# Fitting a helical minibinder to a PilZ domain-containing protein

A tyrosine on one of the target's strands offers a binder both an aromatic ring to lean on and a hydroxyl for hydrogen bonding. It belongs to a PilZ domain-containing protein from Cytophagales, and the sequence here may be just one domain of that protein. All structures and binding effects below are computed, and none has been measured.

Target sequence: MSFPTGGFFNIEKVVEIPYNLEYGGFRRLLLTGRVDFGIVKMGDILCIPLKSGMHYHQRIHGIQLMRDQLNEATPDNNTVSLVFRSPEVKTEDIKTDLAYVMPLAY

Starting minibinder, 90 residues: DRPEREATQALLDNGLAPADARRLGREMRRYARRIRRPGGRDPRRVARLANQLRYRLHMALSASPLTKERKRIIIKKFARVLSAVLAEVA

The predicted pose of the binder on its target:
Amino acid sequence: MSFPTGGFFNIEKVVEIPYNLEYGGFRRLLLTGRVDFGIVKMGDILCIPLKSGMHYHQRIHGIQLMRDQLNEATPDNNTVSLVFRSPEVKTEDIKTDLAYVMPLAY
Amino acid sequence: DRPEREATQALLDNGLAPADARRLGREMRRYARRIRRPGGRDPRRVARLANQLRYRLHMALSASPLTKERKRIIIKKFARVLSAVLAEVA
């Protein structure tokens, strides 16, 4: 069993999927980009840079590669989307910069 | 001889602000000192300390006007120093 490693996620695109009762009823935030270092795992907390200079922390609810759901992503997976449910920030407040992945295992 | 001693200059050479480079260099030396002590090589503790150090790097990079490409280079060099410190202790 490897010990948890943090990571750096390069945010390239911010997408909001609005509330839709037909598809589960949750407003969702997708951060599309690449893992530049380390590993991103389901349940990790992403430290997301805001344009204000503050940081927004939220648990990763999903990792998508095209139509596939992943339990983890590394630099080898190229472009993936990190999915967040019911975000407490607006998409326009998010800085398209590096985010830090905080592992949960401790 | 001791890879953590090169951290400050490596960060400076790649454009990180002097105050941040010096602070992160001090933190890297502190990390190295802690994992060299008896019982300091506990894998869970080493991972926690390394993650704390990477988080501090993130905060410095986030505040920096450097390009994402330069930040990615800094991340790689910083990671190499971390790995070298751990390899030396092992």

That tyrosine is the target's Y100. The binder's helix 3 runs across it, reaching from target F3 to target H55. Helix 4 covers the target's F8 and F37 and brings positive side chains to its D36 and D97. Each candidate is made from the working design, meaning the best so far, and is compared with it.

## The aromatic face

What does P43E+Y55W do in helix 3? Computed binding goes down sharply. Position 43 touches target F3 as either residue. The binder's Y55 lies against target C47, Y100 and M102, whereas tryptophan misses M102, and binder N51 also loses its hydrogen bond to the backbone of target P4. The larger ring may fit poorly, though the change at 43 could share the blame.

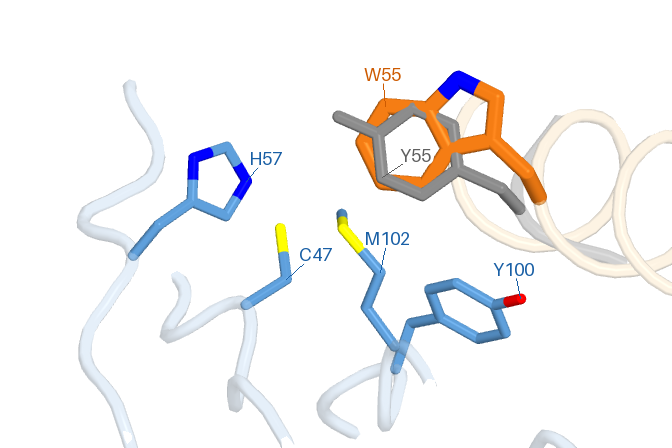
Y55W beside target C47, H57, Y100 and M102, with the old side chain gray, the new one orange and target residues blue. The close-ups each come from a single predicted structure, whose polar contacts are dashed; the text counts only contacts that most of the models share.

How does E69S+A79M fare in helix 4? Predicted affinity is higher, and this becomes the working design. Position 69 has no lasting contact with the target before or after. At 79, alanine touches target F37, while methionine reaches F8. A flexible, nonpolar chain plausibly suits these aromatic rings, although its effect cannot be separated from that of E69S.

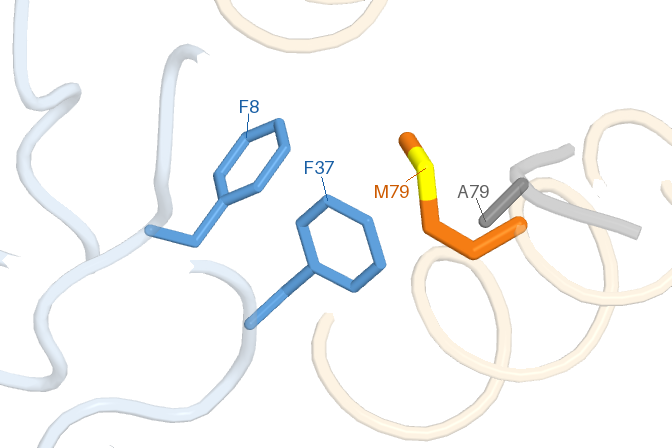
A79M with target F8 and F37.

## The polar edges

What follows from L57M+K68N, one substitution in each of these helices? The candidate is predicted to bind much more weakly. Binder M57 comes closer to target F8 than leucine does. However, K68 lies along target N10 and D97 and hydrogen bonds to N10 and the backbone of I11, while asparagine only grazes this area. It is probably too short to do the lysine's job.

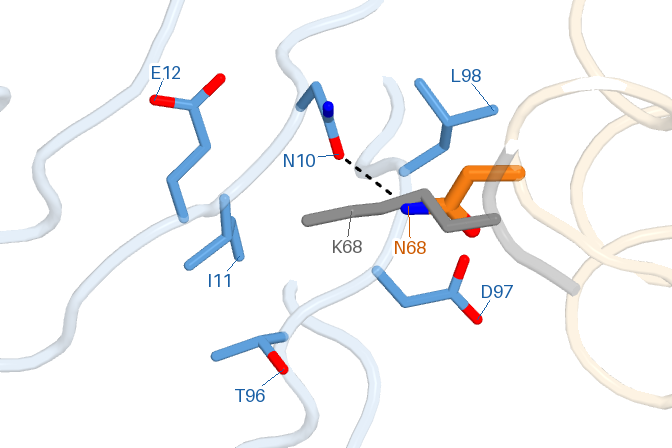
K68N among target N10, I11, D97 and their neighbours.

And if helix 3 takes two aromatic residues, R54F+S62Y? The calculation strongly disfavors the pair. Binder F54 keeps the arginine's contact with target Y100 and adds T5 and F37. Binder Y62 trades the serine's hydrogen bond to target H55 for packing against P49, G53 and H55 and hydrogen bonds to the nearby backbone. Binder K71 leaves target L98, but the contacts, mostly gains, do not explain so large a drop.

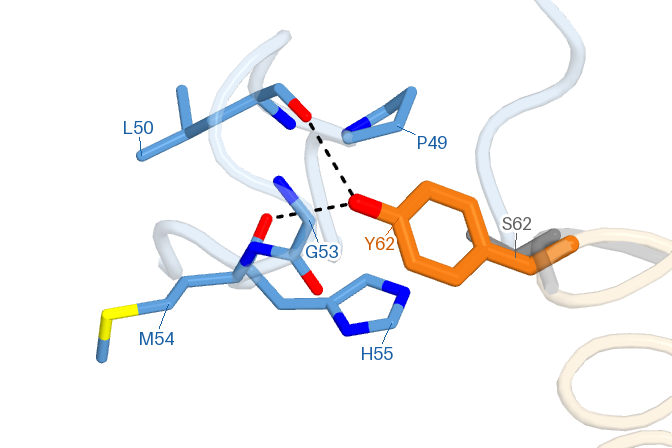
S62Y near target P49, L50, G53, M54 and H55.

Where does R44K+K71E lead? It is far inferior by the score, and the binder can no longer be placed reliably on the target. In the working design, R44 of helix 3 touches target F3 and Y106, while K71 of helix 4 meets L98 and forms a salt bridge with D97, despite the target's positive K95 nearby. Glutamate would set a negative charge against D97, a likely but unproven cause.

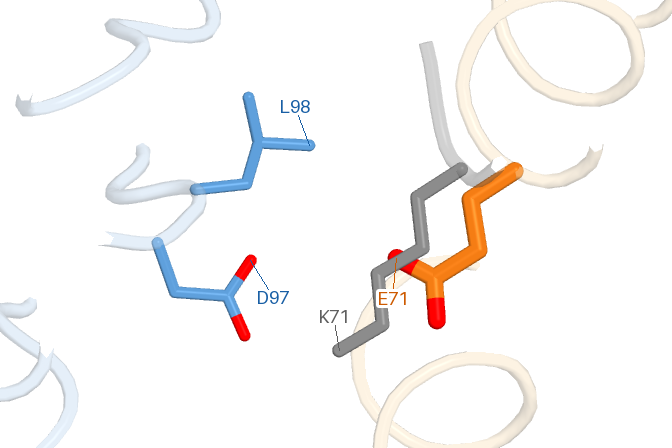
K71E with target D97 and L98.

What is the effect of P43F+R72K? Predicted affinity is much lower. Binder position 43 shifts from target F3 to M1 and P4. In helix 4, K72 preserves the arginine's salt bridge to target D36 but gives up its contact with L98. Either loss might matter, and keeping the charge pair is not enough to sustain this candidate.

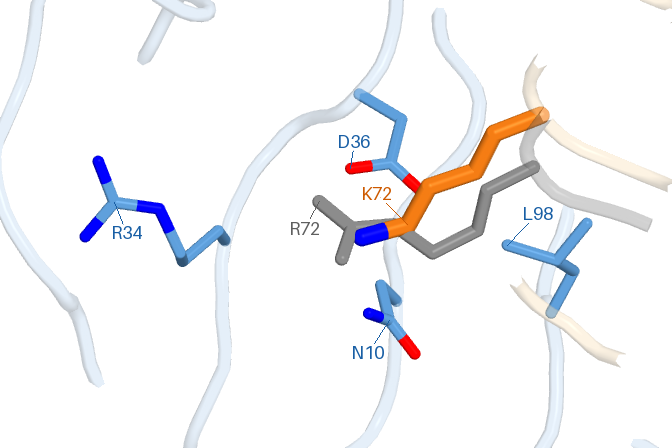
R72K beside target N10, R34, D36 and L98.

How about L57V+K68R? Computed binding falls a long way. Binder position 57 still only skims target F8. R68 retains the hydrogen bond to the backbone of target I11, but loses the one to N10 and the contact with D97, while binder K71 parts from L98. Since both a shorter and a bulkier replacement accompany large losses, this spot may suit lysine specifically, though both candidates also alter position 57.

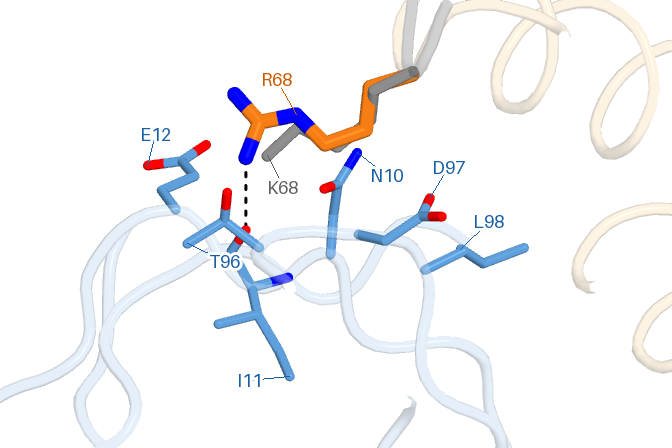
K68R among target N10, I11, D97 and their neighbours.

## Helix 3 over the target's Y100 and P4

What happens with R54G+L57Y? The calculation favors it, and both substitutions are carried forward. Glycine gives up most of the arginine's contact with target Y100, and binder Y57 makes no persistent contact. Elsewhere, binder A50 and L82 reach target P4 and K68 takes over L98 from K71, while A47 leaves F3. Removing a long side chain may let the helices settle differently, but the tyrosine could also contribute from within the binder.

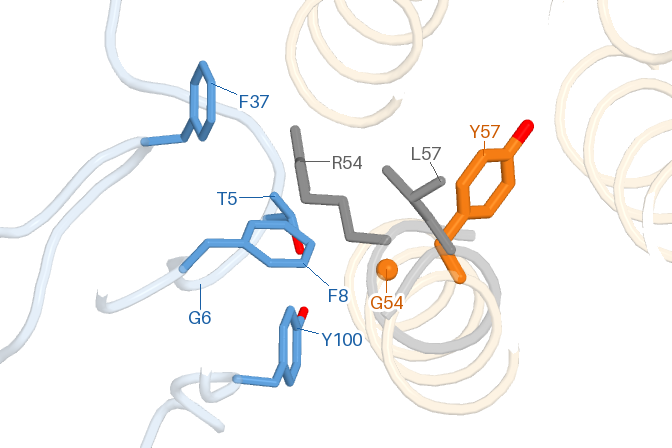
R54G+L57Y with target T5, G6, F8, F37 and Y100.

Earlier in the same helix, what comes of A47S+N51I? This candidate is predicted to bind more tightly and becomes the working design. Where alanine hardly reaches target P4, binder S47 rests against it and hydrogen bonds to its backbone. Binder I51 loses the asparagine's side-chain hydrogen bond to target Y100, but keeps the one from its own backbone, holds on to P103 and adds T5.

Binder P43 and V46 also gain contact with target F3, while A50, L82 and L86 leave P4. A small hydrogen bond donor and a branched nonpolar residue seem to suit this stretch, and the credit belongs to the pair.

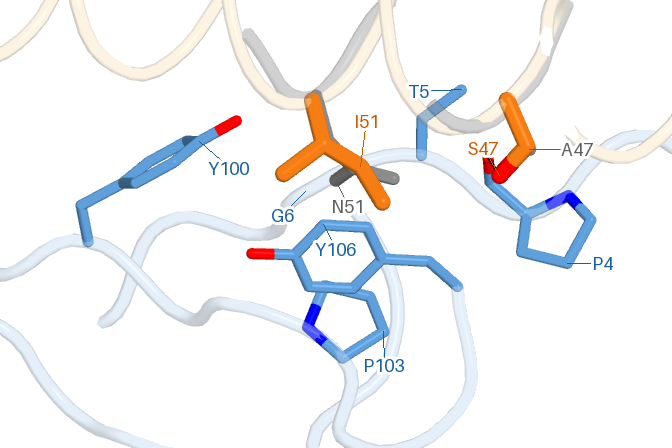
A47S+N51I near target P4, T5, Y100 and P103.

## The flanks at target H55 and F3

How does the design respond to M59F+L86F? Computed binding goes down. Position 59 in helix 3 still meets target H55, and position 86 in helix 4 still meets F3, so neither ring finds a new partner. Meanwhile binder F78 loses target F8, which suggests that the added bulk disturbs packing elsewhere.

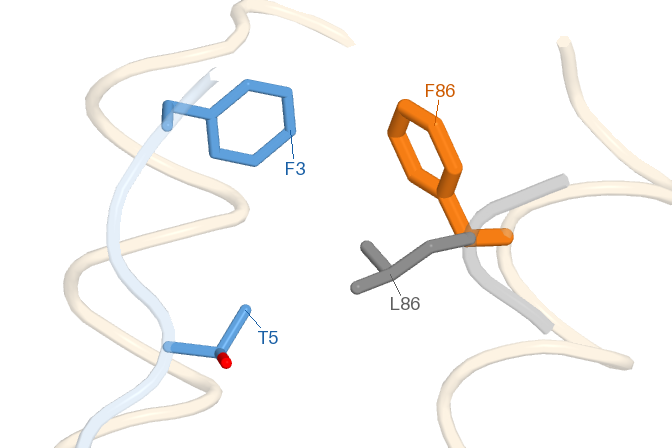
L86F with target F3 and T5.

What about M59K+A90I, which includes the binder's last residue? It is strongly disfavored by the calculation, which yields no trustworthy bound arrangement. Beforehand, binder M59 rests on target H55, and A90 only brushes M1 and F3. A charge at 59 or extra bulk at the tail could be responsible, but there are no dependable new contacts to judge by.

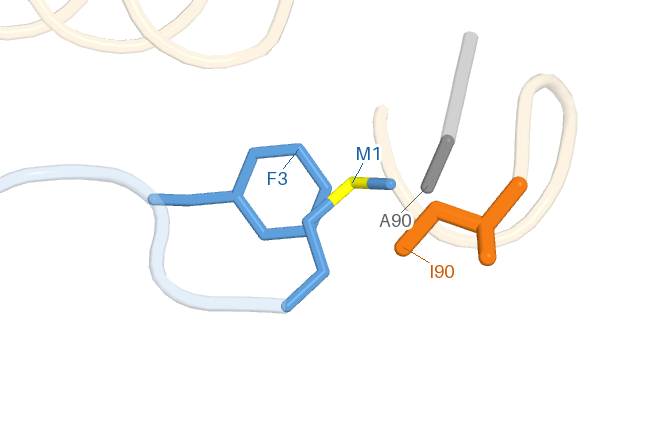
A90I beside target M1 and F3.

## Between the target's F8 and Y100

What does G54V+V89L bring? Predicted affinity is lower. Binder V54 presses against target F8 and Y100, which glycine scarcely touches, and L89, late in helix 4, closes in on F3. Yet the backbones of binder I51 and Y55 both lose their hydrogen bonds to Y100. A side chain at 54 may buy packing at the expense of the helix's close approach to that tyrosine.

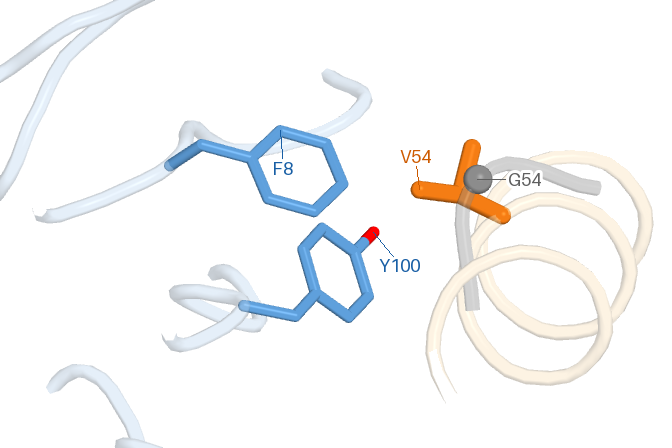
G54V with target F8 and Y100.

And G54L+A90I? The candidate is predicted to bind far more weakly. Two small binder residues with only glancing contacts become larger, and the model of the complex is no longer reliable. Crowding near target Y100 is a reasonable inference, but A90I has now appeared in two candidates with this result and is also suspect.

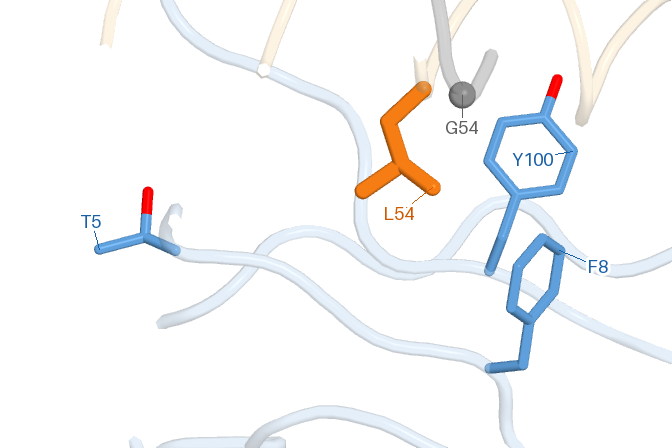
G54L beside target T5, F8 and Y100.

How does I51S+G54V compare? By the score, it is far inferior. Binder S51 gives up the isoleucine's packing against target T5 and P103, along with its backbone hydrogen bond to Y100. V54 again meets target F8 and Y100, and binder Y55 again loses its backbone hydrogen bond. The drop is larger than with G54V+V89L, hinting that the nonpolar bulk of I51 matters.

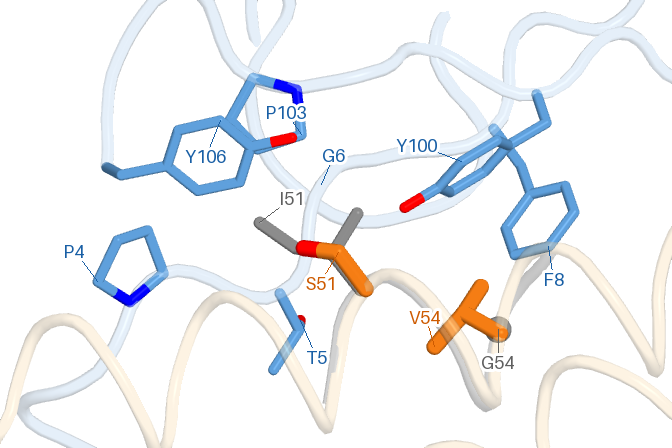
I51S+G54V among target P4, T5, F8, Y100 and P103.

## Around the target's H55 and F37

What results from H58L+M79W? Computed binding is essentially unchanged, and the working design stays as it is. In helix 3, L58 keeps the histidine's contact with target Y100 and exchanges A99 for L98. In helix 4, W79 keeps target F37 and exchanges F8 for G38. Both positions may tolerate other packing residues, or a gain at one may cancel a loss at the other.

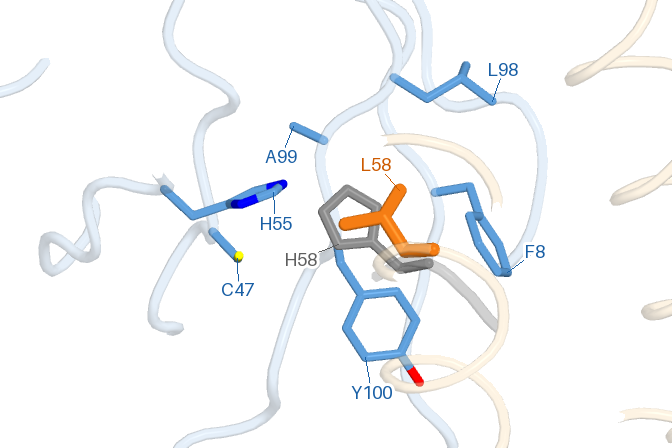
H58L near target F8, H55, L98, A99 and Y100.

Which way does M59Q+K76I go? Predicted affinity is much lower, and no bound position can be assigned with confidence. The substitutions replace the methionine lying on target H55 and a helix 4 lysine lying on target F37. Aromatic, charged and neutral polar replacements at 59 all accompany losses, so a flexible nonpolar chain may fit best there, although none is tested alone.

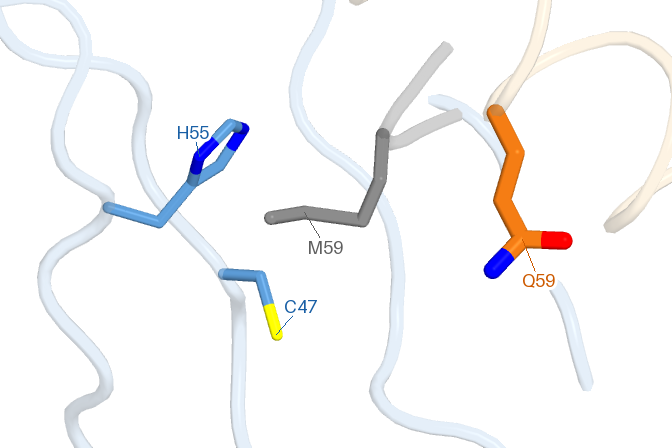
M59Q with target C47 and H55.

## The whole interface

The best design overall carries A47S+N51I+R54G+L57Y+E69S+A79M. It is predicted to bind far more tightly than the starting design, and its interface is modelled with confidence.

Final sequence: DRPEREATQALLDNGLAPADARRLGREMRRYARRIRRPGGRDPRRVSRLAIQLGYRYHMALSASPLTKSRKRIIIKKFMRVLSAVLAEVA

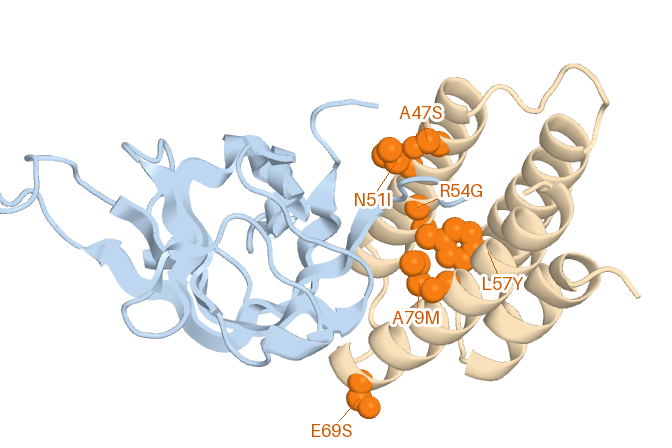
The final complex, with the target pale blue, the binder pale orange and side chains that differ from the start as orange spheres.

Along helix 3, the predictions favor a close fit over the target's Y100: glycine at 54, isoleucine at 51 against target T5 and P103, and tyrosine at 55 against target C47, Y100 and M102. Serines at 47 and 62 supply hydrogen bonds to the target's P4 backbone and H55, with methionine at 59 also resting on H55.

Along helix 4, they favor nonpolar cover for target F8 and F37 from binder I75, F78 and M79. The polar edge is served by lysine at 68 for target N10 and I11, lysine at 71 for D97, and arginine at 72 for D36 and L98.

Because the substitutions come in pairs, each single preference remains an inference. With that caution, the predictions argue against bulk at binder positions 54 and 62, tryptophan at 55, polar residues at 59, a negative charge at 71, and even exchanges between lysine and arginine at 68 and 72. They favor keeping the backbone hydrogen bonds to the target's Y100 over adding contacts with larger side chains.